How do you grip a protein surface where oily side chains sit right beside charged ones? A binder has to cover the first without stranding the second away from water. That is the problem on this methylated-DNA-protein-cysteine methyltransferase-like protein from Bacteroidota, where the site mixes leucine-rich helices with polar loops.

The target sequence: MKNAKKAAPHGAAAPGRRSASAPKERLIAVKPSGQKDESLSGLIHDLVRQIPPGRVTSYGAIAAVLSLPNPRMVGRAMRTAGKDVPAQRVVNSAGRLTGEHTQPRKLLLEKEGVTVKGDKVVNFKVVFWDPCKEL

The starting binder, a 120-residue nanobody: QVQLQESGGGLVQAGGSLRLSCAASGSFRSLVRVGWYRQAPGKQRELVAHSFIDAENIYADSVKGRFTISRDNAKNTVYLQMNSLKPEDTAVYYCNALILLSRPKLRKYWGQGTQVTVSS

This is the structural model for those sequences.
């Protein structure tokens, strides 16, 4: 039985590649015709825009709801977030603001009623927004 | 409004194959993540497979190598090819999707389920 080319998965796949020849039906080598293009970064940003003010989620929780294998893909997407994306609402699994520009993000969270001591969200489990449950 | 409709279930002998389909209808921008779950009598619903637009498909350990999720985005339809079926695969199979209605509105939808029965 040939599901031939199910061969090597490509890990963190980028859009737009891969062959079509036989197998199990080319899951995707090219964008389907007639479908609007959605980039991974754009989808992550859209999800983050839905986090209510006063709540936070984690990179891992976003990855889980999108069935992504690696939360670092979420972190990478957040580096290109525009000003309309409430990046302050995304923290790591310990409730920490990480990376650069943590001080502006802390201030934004405090204006939303989220207490932050140092770089950690206080009462993280209380303010946690789980997209698997909340969407 | 959006609806998911499963089809392709039925009765099949052990070792056989079935292909399930899940058609998404209504007004929306795209199917973002799609998946199949199943629920046997007396058991909790469990993940079978997920597919996301730009990532590897994910499968439950019990179905790896036997089941394949795929999609036809032109038809807004998701498939589950089930090969080498076993009596333990007997369950109601449900389609689930995270759908982008319009930016930035993401919502989850469930289908009504289709019965798969594998006889020994």

The structures here are computed, so every effect on binding is a prediction rather than a measurement. Residues are numbered sequentially along each chain, not by an antibody scheme. Each round mutates the incumbent, the best design so far, and is judged against it.

Is the R29E, A55N variant predicted to bind more strongly? No, it appears to bind far more weakly, and the starting design stays. In the binder's CDR1 loop, R29 forms a salt bridge with target E38, whereas E29 finds no lasting partner. The pose shifts, and binder S30 and I53 stop packing against E38. Position 55, in CDR2, only grazes the target either way. Repulsion between the glutamates is a plausible cause, though the two mutations are not separated.

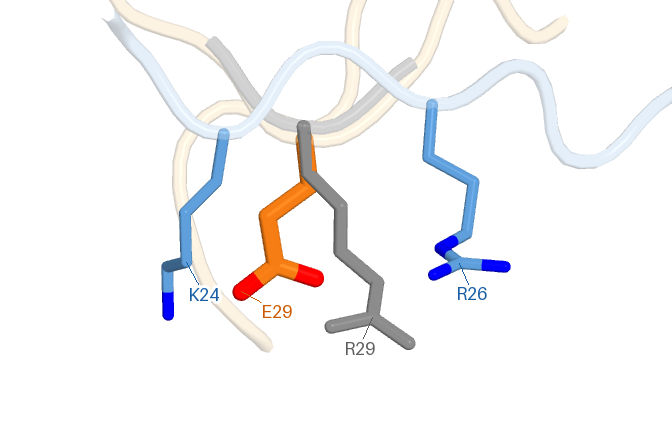
R29E near target K24 and R26, with the old binder laid onto the new pose; the old side chain is gray, the new one orange and target residues blue. Throughout, dashed lines are the polar contacts of just the one model drawn; the description keeps to bonds found in a majority of the models.

If only better binders make the cut, does V32W with F52W and D54L qualify? It doesn't; predicted binding drops sharply. Binder V32 and F52 normally rest on target leucines, sharing L43, while D54 skims target E38. The variant has no reliable pose, so its contacts cannot be read. Two bulky tryptophans may simply overfill the space.

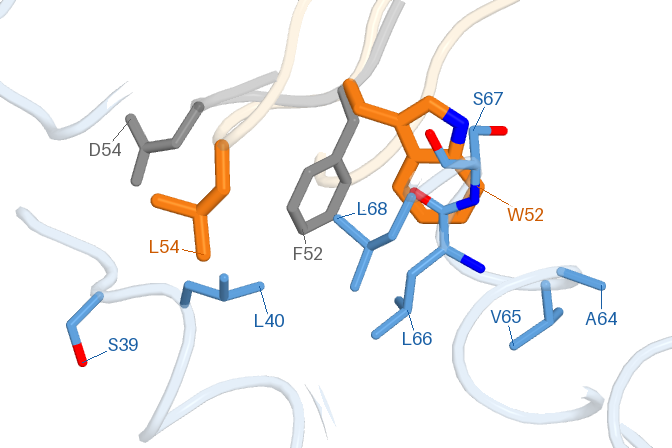
F52W and D54L laid onto the earlier pose, near target L40, L66 and L68.

What is the likely impact of E56D with K108F? Positive, by prediction, and this becomes the incumbent. In CDR3, K108 hydrogen-bonds to the backbone of target C132; F108 instead lies against target V65 and L135, nonpolar partners that suit an aromatic ring. The pose shifts, and binder P104 gains a backbone hydrogen bond to target Q50. Position 56 holds no contact before or after, which points toward F108 without proving it responsible.

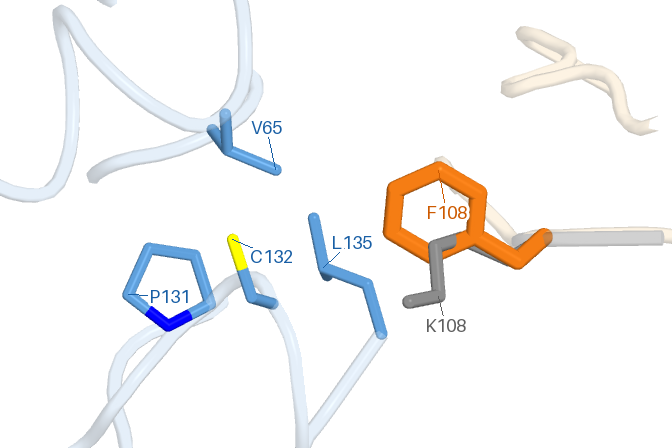
K108F beside target V65, P131, C132 and L135.

Do S30R, D54Y and R103P together strengthen predicted binding? Yes, they appear to, and all three carry forward. R30 replaces serine's hydrogen bond to target E38 with a salt bridge. Where D54 had no stable contact, Y54 hydrogen-bonds to the E38 backbone and rests against target S39 and L40. P103 gives up a salt bridge to target D46, but also removes a positive charge from beside target R49. Any of these could contribute.

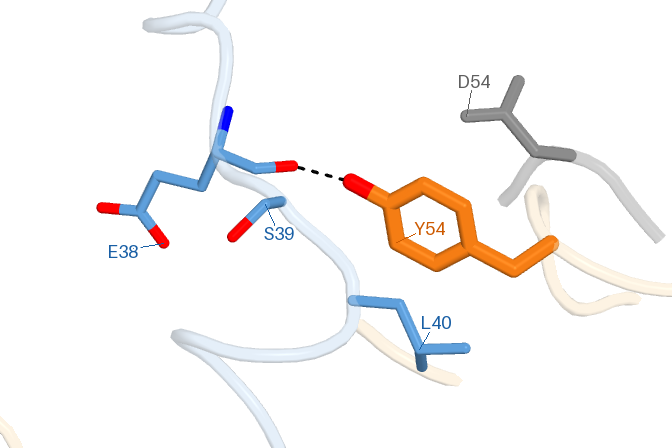
D54Y beside target E38, S39 and L40, with the old binder laid onto the new pose.

Does R29F earn a place on a tight budget? It doesn't; modelled binding goes down. R29 sits near the like charge of target K36 but pairs with E38, and phenylalanine holds on to nothing. The salt bridge seems worth the nearby repulsion, consistent with the R29E round.

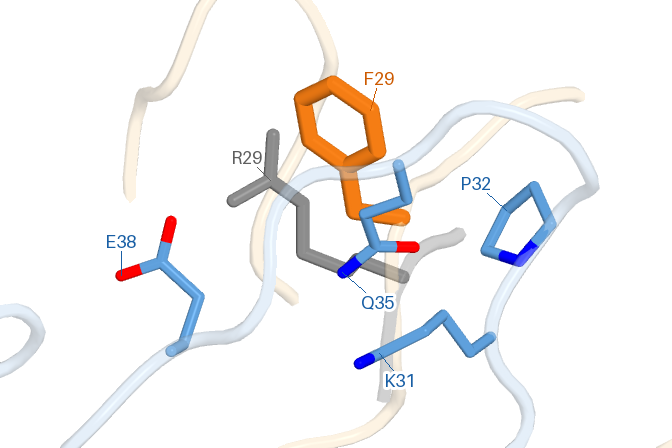
R29F with target K31, P32, Q35 and E38.

How does Y54M affect binding? The prediction is strongly negative, so tyrosine stays. Methionine still touches target S39 and L40 and adds R26, but its side chain cannot donate the hydrogen bond to the E38 backbone. As the pose shifts, binder R33 and L98 lose packing too. Tyrosine may help position the whole nanobody.

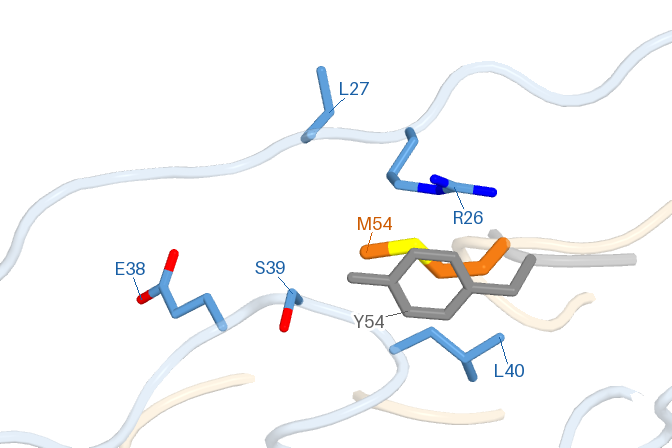
Y54M near target R26, E38, S39 and L40, with the old binder laid onto the new pose.

Is the R33D, Y54D variant expected to bind more tightly? No, it looks far weaker. Binder R33 and Y54 hydrogen-bond to the target backbone at V65 and E38, respectively, and with both replaced no trustworthy pose emerges. Short, negative aspartates are probably poor stand-ins for these long donors, especially near an acidic loop.

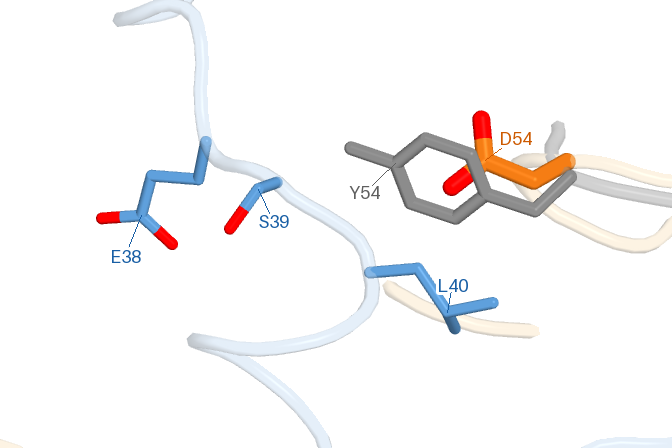
Y54D laid onto the earlier pose, beside target E38, S39 and L40.

Is R30N with K105Q and F108D worth paying for? No, computed binding falls steeply. N30 loses the salt bridge to target E38. D108 merely brushes target L135, where phenylalanine covered V65, C132 and L135. Position 105 stays at the fringe of target Q50. Both the lost ion pair and a charge facing a greasy patch are reasonable suspects.

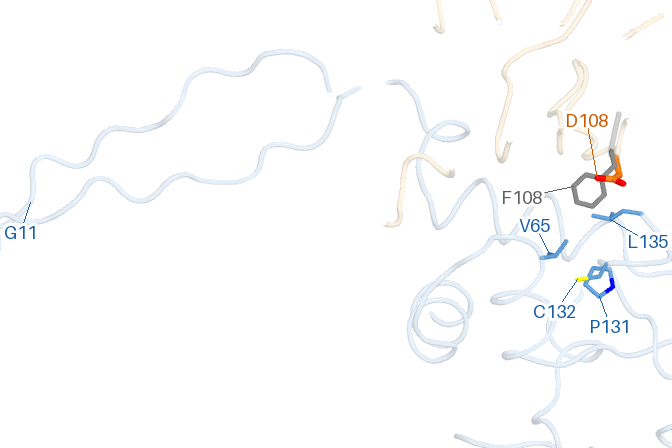
F108D near target V65, P131, C132 and L135.

What does F52P do to binding? The predicted effect is positive, and proline joins the incumbent. In CDR2, F52 contacts target L40, L43, L66 and L68, while P52 sits against S67. Binder R33 also loses packing on target V65 and L66. These contacts don't explain the gain. Proline may favor a useful loop shape, but that is conjecture.

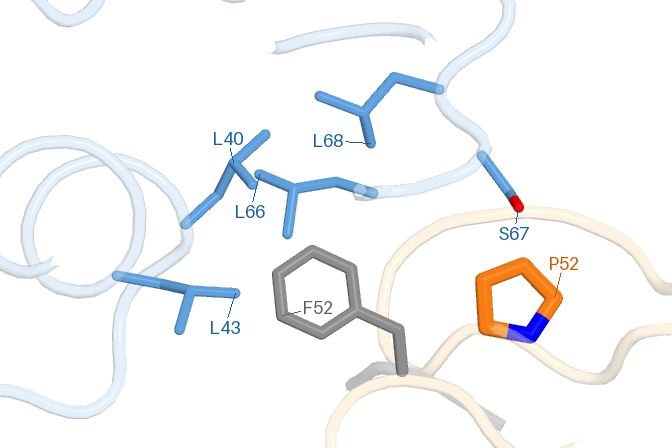
F52P among target L40, L43, L66, S67 and L68.

Does I58Y tighten predicted binding? No, it appears comparable, and the incumbent stays. In CDR2, I58 only grazes target S67, and tyrosine finds no regular partner. Binder R33 gains a hydrogen bond to S67 while A55 slips off target L68, perhaps an even trade.

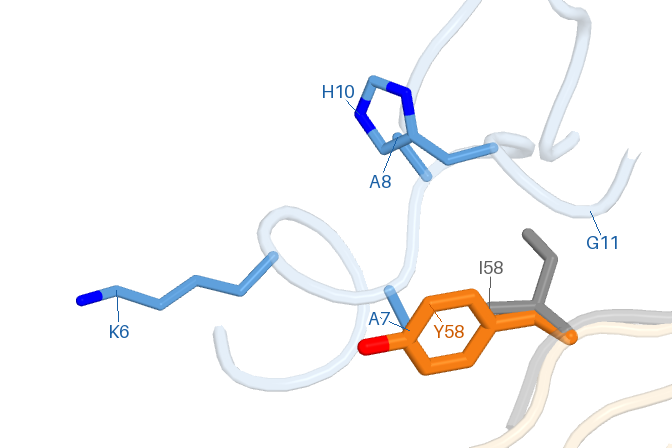
I58Y with target K6, A7, A8, H10 and G11, the old binder laid onto the new pose.

Does R33K with I58Y and L100R qualify as an upgrade? It doesn't; predicted binding is flat, so none is kept. K33 retains the bond to the target V65 backbone and adds one to S67, while Y58 stays unengaged. In CDR3, L100 hardly reaches target D46, but R100 forms a salt bridge with it, lies against L43 and hydrogen-bonds to the D37 and G42 backbones. Other contacts come and go around target E38. The new polar bonds may only repay the cost of shedding water.

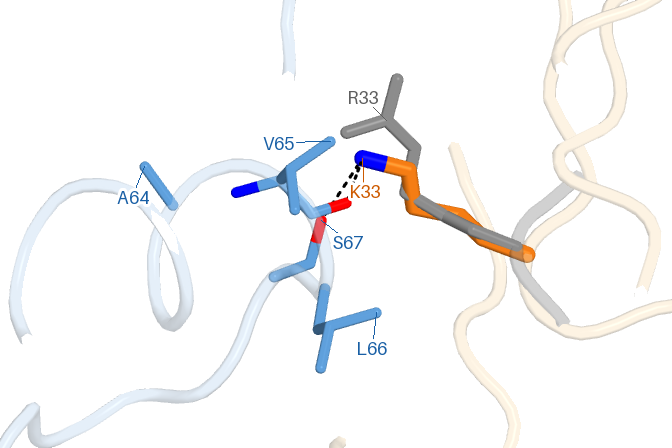
R33K beside target A64, V65, L66 and S67.

How do L100I, L106I and F108Y affect binding? Very negatively, the prediction says. I100 remains peripheral, I106 keeps leucine's partners and adds target D46, and Y108 loses target L135. The pose shifts, and binder R30 and Y54 both lose their hydrogen bonds to the target E38 backbone. Conservative CDR3 changes can apparently unsettle the other loops, though no single mutation can be blamed.

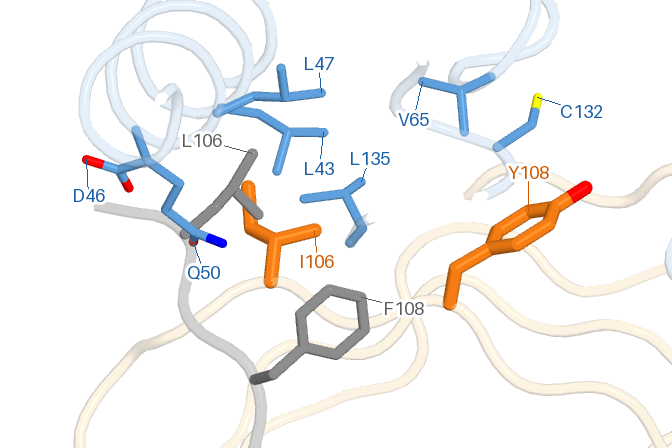
L106I and F108Y near target L43, L47, Q50, V65, C132 and L135.

Is A55G predicted to bind more strongly? No, it appears weaker. Alanine's methyl group rests on target L68, and glycine has nothing to offer in its place. Binder Y54 also loses its packing against target S39. The missing methyl, a floppier CDR2 or both could account for the loss.

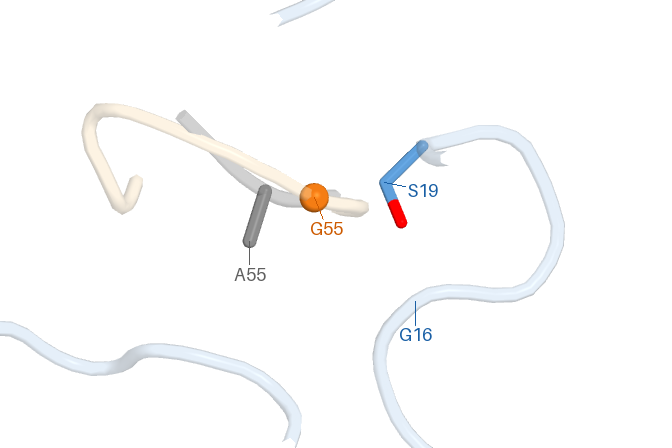
A55G with target G16 and S19, the old binder laid onto the new pose.

Does R33K alone make the cut? It doesn't; modelled binding is about level, and arginine stays. Lysine again bonds to the target V65 backbone and S67, while binder A55 loses target L68 and F108 loses target C132. Either long, positive donor seems to serve.

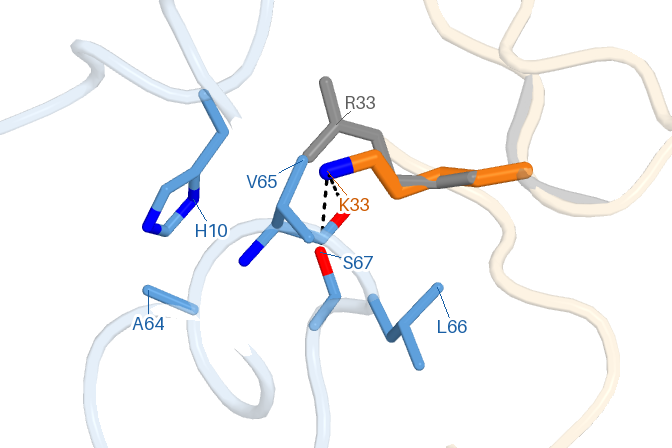
R33K near target V65, L66 and S67, with the old binder laid onto the new pose.

What is the impact of L106E? Strongly negative, by prediction. Binder L106 nestles among target L43, L47 and L135, with its backbone hydrogen-bonded to target Q50. The glutamate variant settles into no dependable pose, probably because burying a charge among leucines is so costly.

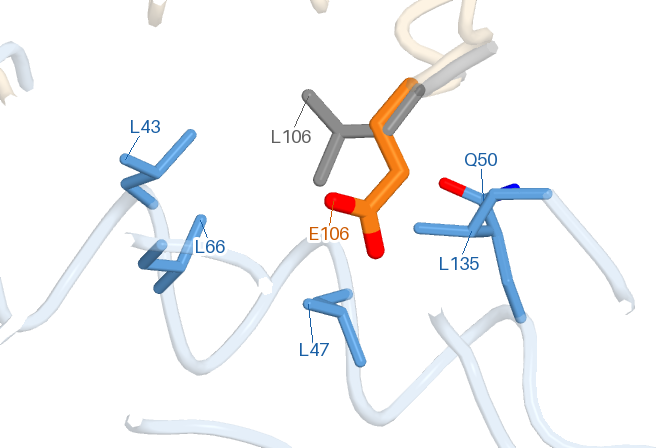
L106E laid onto the earlier pose, among target L43, L47, Q50, L66 and L135.

The best design is therefore the one from the F52P round, carrying S30R, F52P, D54Y, E56D, R103P and K108F. It is predicted to bind far better than the start, with a confidently modelled interface.

Its sequence: QVQLQESGGGLVQAGGSLRLSCAASGSFRRLVRVGWYRQAPGKQRELVAHSPIYADNIYADSVKGRFTISRDNAKNTVYLQMNSLKPEDTAVYYCNALILLSPPKLRFYWGQGTQVTVSS

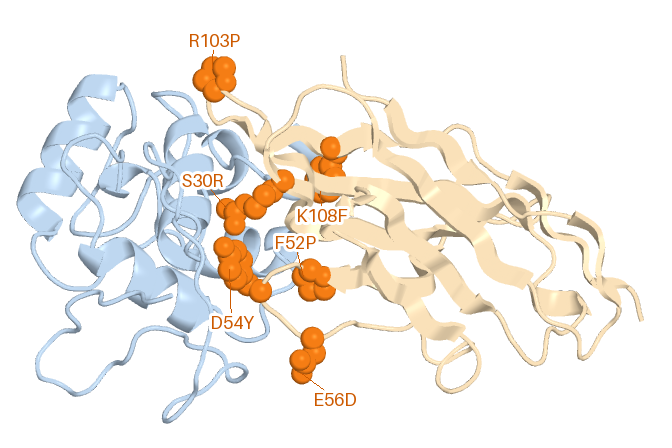
The final complex, with the target pale blue, the binder pale orange and side chains that differ from the start as orange spheres.

So what does this target want? The predictions favor nonpolar CDR3 side chains on its oily patch: L106 against target L43, L47 and L135, and F108 against target V65, C132 and L135, supported by binder V32 and L98. Around target E38 they favor arginines at binder positions 29 and 30, although R29 holds no steady contact in the final model, and a tyrosine at 54 that both packs and hydrogen-bonds. In CDR2, they prefer proline to phenylalanine at 52 and alanine to glycine at 55. Binder position 33 accepts arginine or lysine as a donor to the target backbone.

They argue against glutamate at 106, and variants with acids at 29, 33, 54 or 108 also fare badly, though always alongside other mutations. The same caution applies to paired tryptophans at 32 and 52, and to several conservative CDR3 swaps at once. Extra contacts alone do not guarantee better predicted binding.